# Substitutions in a nanobody against a putative comE operon protein

A proline, set in a loop between a glycine and a phenylalanine, lay at the center of the modelled binding site on putative comE operon protein 1 from Oceanococcus atlanticus. All structures and outcomes described here came from computation, and none from experiment.

Target sequence, possibly one domain of the protein: MLLAVLIHTWVWAAPVNINTASRERLDEELSGIGSVLADRIVRYREAHGPFRSPDEIQNVPYIGVKTFEKNRQRIQVQD

Starting nanobody, 121 residues: QVQLVESGGGLVQAGGSLRLSCTASGYTFSDLFMAWYRQAPGKERELVAAINGDGRTSYADSVKGRFTISRDNTKNTVSLQMDSLKPEDTAVYYCNAKPSKPYGGKVDGFWGQGTQVTVSS

Co-folded model of the target and the binder:
Amino acid sequence: MLLAVLIHTWVWAAPVNINTASRERLDEELSGIGSVLADRIVRYREAHGPFRSPDEIQNVPYIGVKTFEKNRQRIQVQD
Amino acid sequence: QVQLVESGGGLVQAGGSLRLSCTASGYTFSDLFMAWYRQAPGKERELVAAINGDGRTSYADSVKGRFTISRDNTKNTVSLQMDSLKPEDTAVYYCNAKPSKPYGGKVDGFWGQGTQVTVSS
Repeated sequence: MLLAVLIHTWVWAAPVNINTASRERLDEELSGIGSVLADRIVRYREAHGPFRSPDEIQNVPYIGVKTFEKNRQRIQVQD
Repeated sequence: QVQLVESGGGLVQAGGSLRLSCTASGYTFSDLFMAWYRQAPGKERELVAAINGDGRTSYADSVKGRFTISRDNTKNTVSLQMDSLKPEDTAVYYCNAKPSKPYGGKVDGFWGQGTQVTVSS
């Protein structure tokens, strides 16, 4: 029972590719990222080209180190 | 300065295929993140596919399984094979190149002029 919960927790943290994920998926799947920040992520990558590394999400206004660290294991920039 | 030359656009029937090419010059090609974006009339530009210097790829959900991005570092070329084309794929397609490290402190990429893809029903 406890082992199944731990396995579910690991599977629950599926990766999110911030270069290709829709605004809706960014909103739904990243902690501390609501509709406003999800839109800023999309607008950022459309204006500046793709994120080259996960930590570059912090270049998006109002996304800082705490939000990045909460999502570090989930954020990818490639499939 | 990085220069990008796109080719391969055109008119195709739904269900058909096109292959876009983009040749980059003015930078070490293996150090460029390459991407294809598209912009349909009245819509915002969106990322379609990307490929990093190591060959790892990303695809928008709307094109997965139908489009394939690839690069040829000996020819400084990135390509987009577009199969099973749909009318909603109609757009101007733009090549984007972004140095893997900041270039003079800048994080902006370089844009091509665009090539039109039109998919008729």

Numbering runs sequentially along each chain, without an antibody scheme, and substitutions always refer to the binder. Initially, the binder's Ala35, Tyr37, Leu47 and Lys98 surrounded target Pro50, while its CDR2 loop lay along the target's C-terminal residues, Val77 to Asp79. Each design was built from and compared with the reference, the best design up to that point.

## Design 1: p.Arg56Ile

The substitution p.Arg56Ile was predicted to be very harmful. In CDR2, Arg56 had rested against target Gln78; with isoleucine, no reliable binding pose emerged. A short, branched hydrocarbon probably suited this polar end of the target poorly.

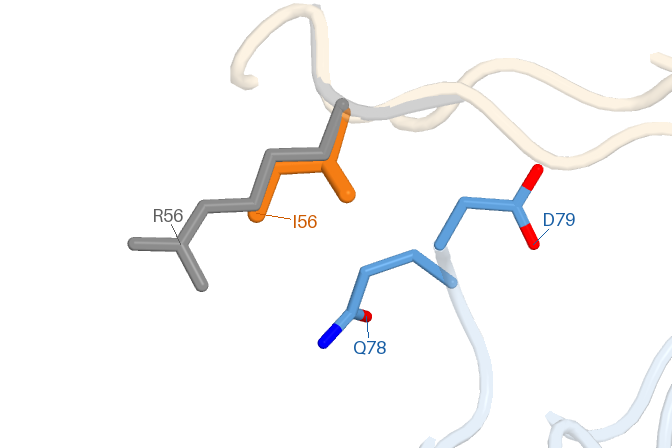
The p.Arg56Ile variant, laid onto the earlier pose, is shown near target Gln78 and Asp79, with the old side chain gray, the new one orange and target residues blue. Throughout, dashed lines are the polar contacts of just the one model drawn; a bond that most other predictions lack is treated as absent in the text.

## Design 2: p.Ser58Ile and p.Tyr59His

Together, p.Ser58Ile and p.Tyr59His made predicted binding much weaker, and the pose became uncertain. In CDR2, Ser58 had hydrogen-bonded to target Asn17 and the Val77 backbone, and the backbone of binder Tyr59 to target Asp79. Isoleucine lacks serine's hydroxyl, a plausible cause, although neither substitution was isolated.

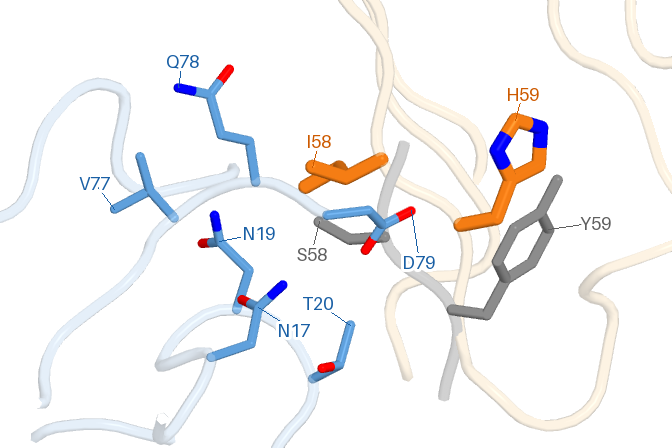
Substitutions p.Ser58Ile and p.Tyr59His are shown with target Asn17, Val77 and Asp79.

## Design 3: p.Arg56Lys

With p.Arg56Lys, the nanobody was expected to be a much stronger binder, and this design became the reference. Lysine leaned on target Gln78 just as arginine had, so the contacts did not explain the gain. Its slimmer tip may have fitted better while preserving the positive charge.

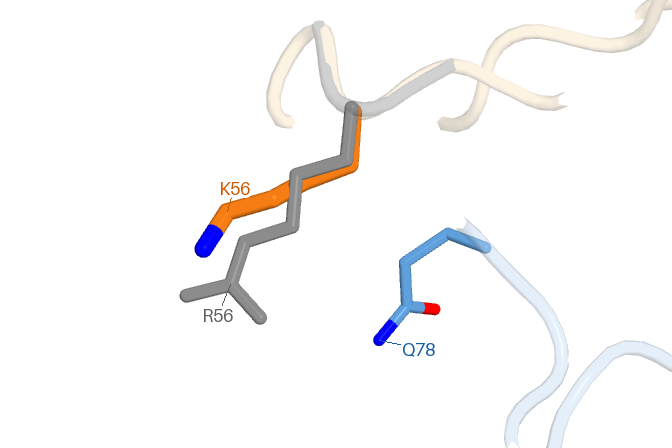
Substitution p.Arg56Lys is shown beside target Gln78.

## Design 4: p.Lys98Gly

The CDR3 substitution p.Lys98Gly was computed to be highly unfavorable. Lys98 had lain across target Gly49, Pro50 and Arg52, hydrogen-bonding to the backbone of target His48 and Pro50. Glycine offered neither a long chain for packing nor an amino tip, and the model found no convincing complex.

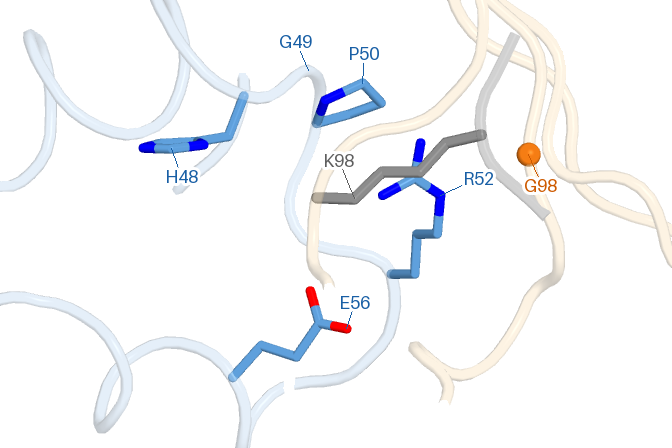
Substitution p.Lys98Gly is shown with target His48 to Pro50, Arg52 and Glu56.

## Design 5: p.Ser58Gly

Predicted binding was far weaker with p.Ser58Gly. No dependable pose remained, suggesting that the serine hydroxyl, positioned between target Asn17 and Val77, had helped hold CDR2 in place.

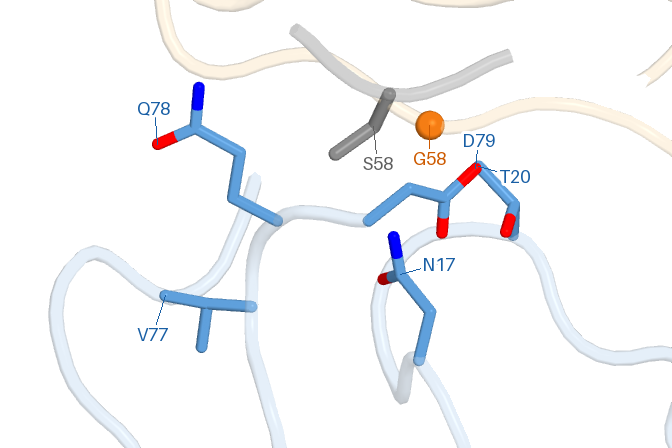
Substitution p.Ser58Gly is shown with target Asn17, Thr20 and Val77.

## Design 6: p.Ser100Ala

In CDR3, p.Ser100Ala was predicted to be harmless, with no real gain. Both side chains only grazed target Arg52, so this hydroxyl seemed dispensable. Binder Asp108 gained packing against target His48, but the reference was retained.

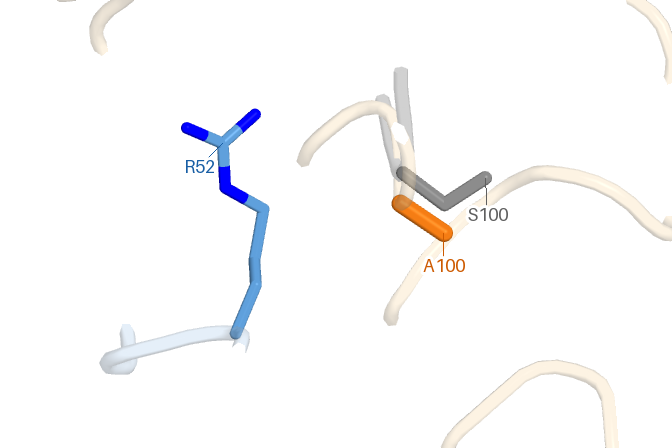
Substitution p.Ser100Ala is shown near target Arg52.

## Design 7: p.Ala35Tyr and p.Lys106His

Combining p.Ala35Tyr with p.Lys106His was expected to give a far weaker binder. Ala35 in CDR1 had sat against target Pro50, whereas Lys106 in CDR3 had no lasting target contact. The variant could not be placed reliably. Crowding of the proline by tyrosine was the likelier cause, though it was not tested separately.

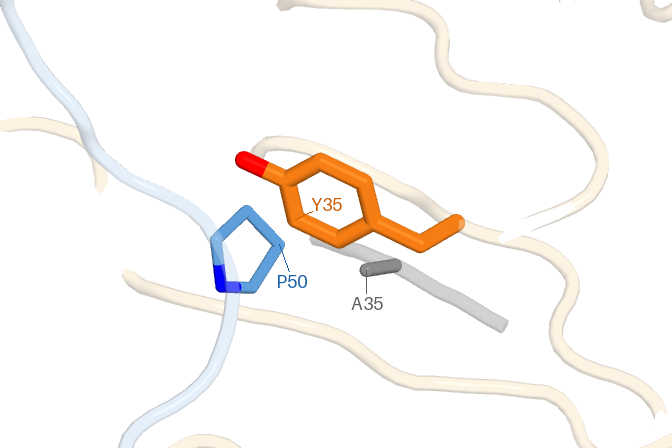
Substitution p.Ala35Tyr is shown at target Pro50.

## Design 8: p.Lys98Ser

The substitution p.Lys98Ser was computed to be strongly unfavorable, leaving no trustworthy pose. Serine can donate a hydrogen bond, but it was probably too short to cover target Pro50 and reach the backbone carbonyls as lysine had.

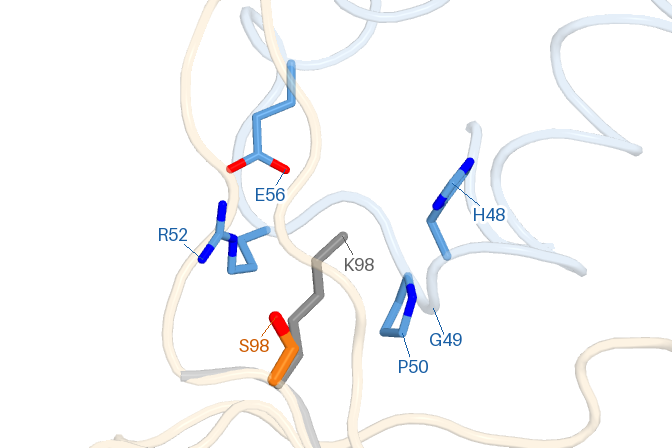
The p.Lys98Ser variant is laid onto the earlier pose near target His48, Pro50, Arg52 and Glu56.

## Design 9: p.Phe33Leu and p.Lys106Ser

The pair p.Phe33Leu and p.Lys106Ser was predicted to be helpful and was carried forward as the new reference. In CDR1, leucine kept phenylalanine's packing against target Pro50 and Arg52, while binder position 106 still had no stable contact. The backbone of binder Lys98 gained a hydrogen bond to target Arg52, and their positive charges were no longer close. The smaller leucine may have allowed this adjustment, but neither substitution could be credited alone.

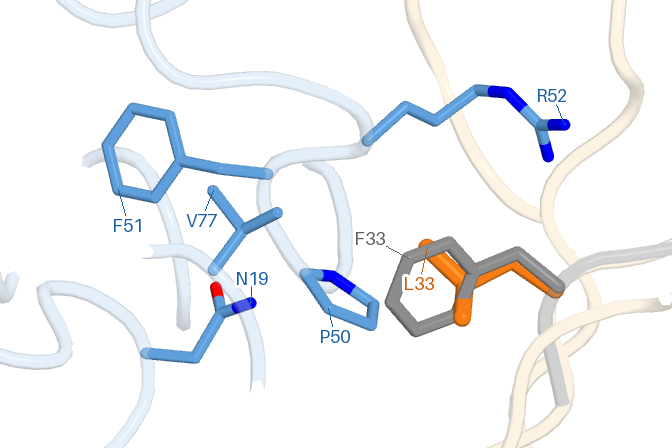
Substitution p.Phe33Leu is shown with target Pro50, Phe51 and Arg52.

## Design 10: p.Leu33Trp and p.Thr57Ala

Predicted binding became much weaker with p.Leu33Trp and p.Thr57Ala. Tryptophan kept leucine's contacts and also reached target Val77, but binder position 57 lost its backbone hydrogen bond to target Asp79. Binder Ser58 switched its backbone partner from target Val77 to Asp79, and binder Lys98 lost both its bond to target Arg52 and a salt bridge to target Glu56. New polar contacts elsewhere did not compensate. Either substitution might have shifted the interface.

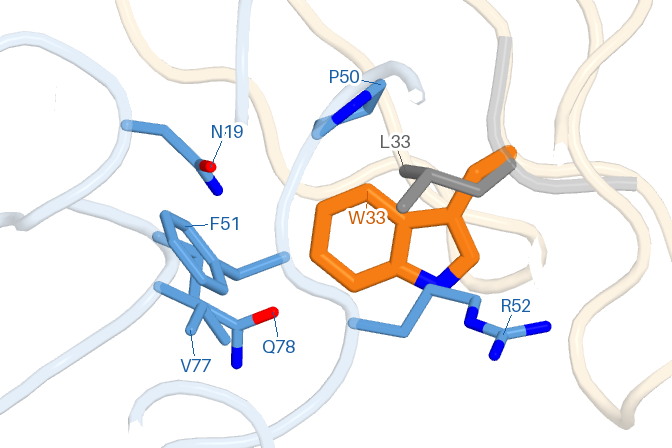
Substitution p.Leu33Trp is shown with target Pro50, Arg52 and Val77.

## Design 11: p.Leu33Arg

On its own, p.Leu33Arg was predicted to be severely harmful. It put a positive charge where leucine had touched target Pro50 and Arg52. Repulsion from that arginine and poorer nonpolar packing could both explain why no clear pose was found.

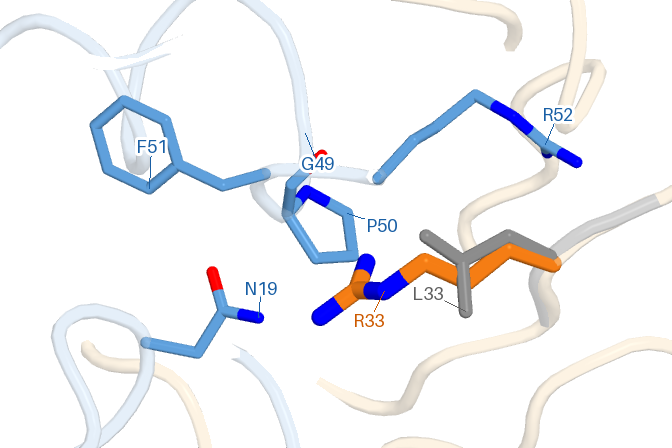
The p.Leu33Arg variant is laid onto the earlier pose near target Pro50 and Arg52.

## Design 12: p.Ser58Gly

Repeated on the current reference, p.Ser58Gly was again computed to be very unfavorable. This time a pose formed, but glycine merely brushed target Asn17, Thr20 and Asp79, and both serine hydrogen bonds were gone. Binder Lys98 also lost its backbone bond to target Arg52, suggesting that the disturbance spread beyond CDR2.

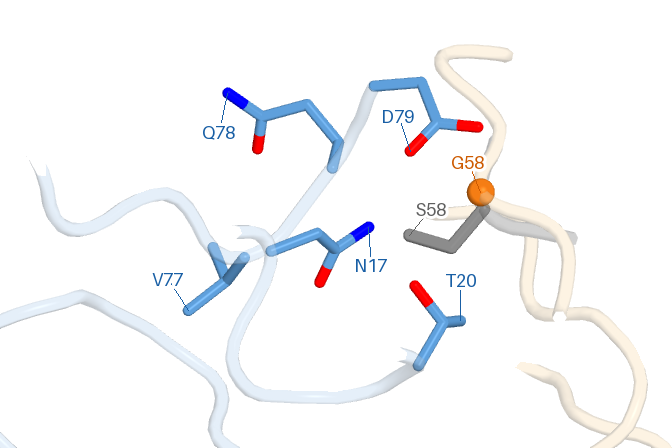
Substitution p.Ser58Gly is shown with target Asn17, Thr20, Val77 and Asp79.

## Design 13: p.Ala50Arg

A much weaker binder was expected from p.Ala50Arg in CDR2. The alanine had only just reached target Pro50, yet arginine left the pose unresolved. The space beside the proline was probably too tight for a long, charged side chain.

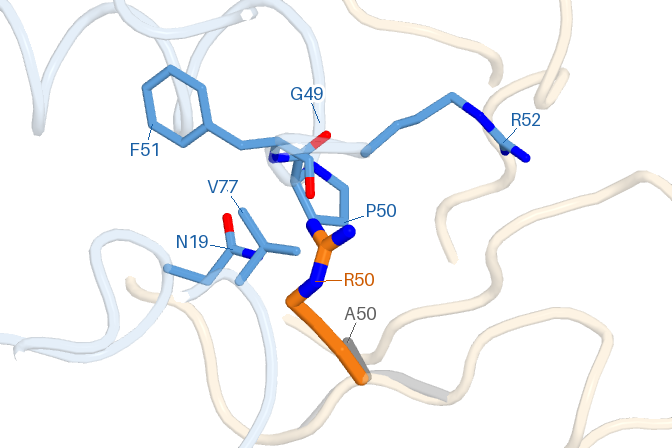
The p.Ala50Arg variant is laid onto the earlier pose near target Asn19, Pro50 and Arg52.

## Design 14: p.Ser58Leu

With p.Ser58Leu, predicted binding was far weaker. Leucine traded serine's hydrogen bonds for packing against target Asn19, Gln78 and Asp79. In the framework, binder Leu47 left target Pro50, and binder Arg45 lost its bond to the target Glu46 backbone. The added bulk appeared to have displaced the nanobody.

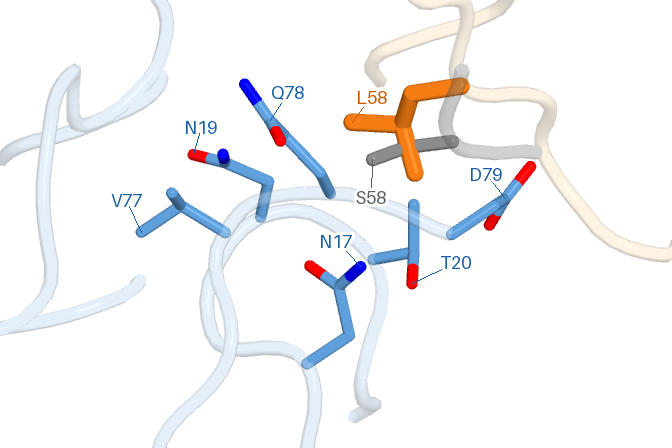
Substitution p.Ser58Leu is shown with target Asn19, Gln78 and Asp79.

## Design 15: p.Leu32Ile and p.Tyr59Pro

Jointly, p.Leu32Ile and p.Tyr59Pro were predicted to be highly harmful, and no credible pose resulted. Leu32 in CDR1 had only skimmed target Arg52, but binder Tyr59 had bonded to target Asp79 through its backbone. Proline lacks a backbone NH and constrains the chain, making it the more likely, though unconfirmed, cause.

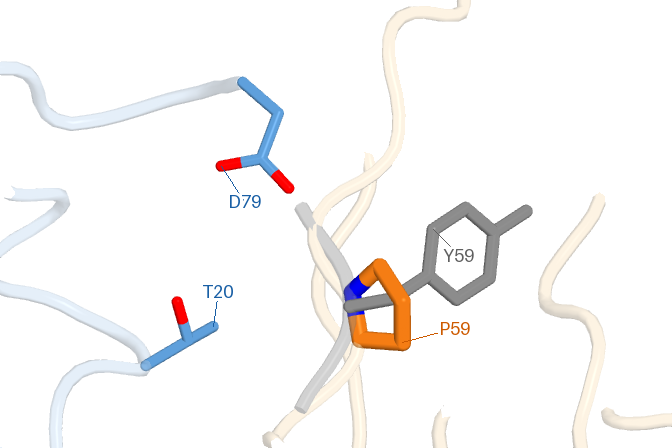
Substitution p.Tyr59Pro is shown near target Thr20 and Asp79.

## Design 16: p.Leu33Asn and p.Tyr59His

The combination of p.Leu33Asn and p.Tyr59His was computed to be markedly unfavorable. Histidine preserved the backbone bond to target Asp79, whereas asparagine lost target Pro50 and scarcely reached Arg52. Binder Lys98 also lost its backbone bond to that arginine. This pointed to lost nonpolar packing, without excluding an effect of histidine.

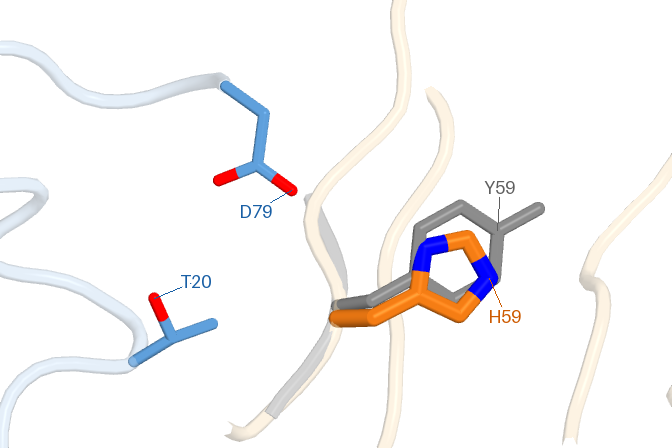
Substitution p.Tyr59His is shown near target Thr20 and Asp79.

## Design 17: p.Ser58Thr

Predicted binding was essentially unchanged by p.Ser58Thr, and the reference stood. Threonine kept the hydrogen bond to the target Val77 backbone but not the one to Asn17, while binder Leu47 moved from target Pro50 to Asn19. A small hydroxyl-bearing side chain bonded to target Val77 seemed sufficient.

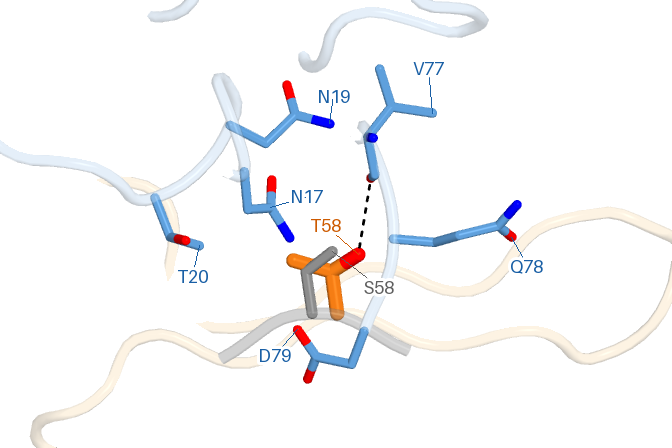
Substitution p.Ser58Thr is shown with target Asn17, Asn19 and Val77.

## Design 18: p.Leu32Val and p.Lys56Tyr

With p.Leu32Val and p.Lys56Tyr, the nanobody was expected to be a far weaker binder. Valine, like leucine, hardly touched target Arg52, tyrosine still lay against target Gln78, and binder Asn52 gained a hydrogen bond to that glutamine. The contacts therefore left the decline unexplained. Loss of positive charge near the target's acidic C-terminus would fit p.Arg56Ile too, but valine may have contributed.

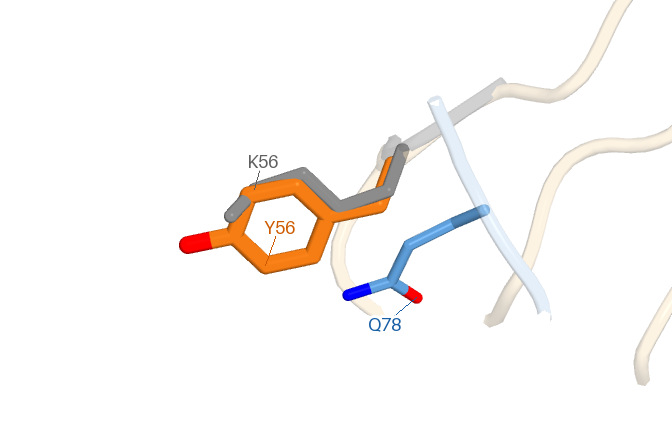
Substitution p.Lys56Tyr is shown beside target Gln78.

## The final design

Design 9 was the best overall. It carried p.Phe33Leu, p.Arg56Lys and p.Lys106Ser, had a confidently modelled interface, and was expected to be a much stronger binder than the starting nanobody.

Final sequence: QVQLVESGGGLVQAGGSLRLSCTASGYTFSDLLMAWYRQAPGKERELVAAINGDGKTSYADSVKGRFTISRDNTKNTVSLQMDSLKPEDTAVYYCNAKPSKPYGGSVDGFWGQGTQVTVSS

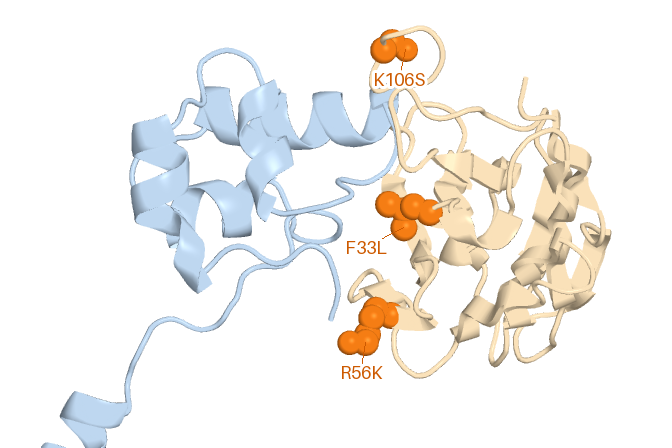
The final complex is shown with the target pale blue, the binder pale orange and side chains that differ from the start as orange spheres.

## What the predictions favored

Around target Pro50 and Arg52, the predictions favored a moderately sized nonpolar residue at binder position 33, leucine in the best design, with small alanines at 35 and 50. Binder Tyr37 and Leu47 completed this surface but were never varied. Binder position 98 needed lysine's reach, apparently to cover the proline, bond to the target backbone and pair with target Glu56.

Along target Val77 to Asp79, they favored lysine at binder position 56, serine or threonine at 58, and intact backbone hydrogen bonds from 57 and 59. Binder position 100 tolerated alanine, and 106 made no lasting contact.

The predictions argued against arginine at binder positions 33 or 50, isoleucine at 56, glycine or leucine at 58, and shortening Lys98. Less certainly, because they appeared only in pairs, tryptophan or asparagine at 33, tyrosine at 35 or 56, and proline at 59 were also best avoided.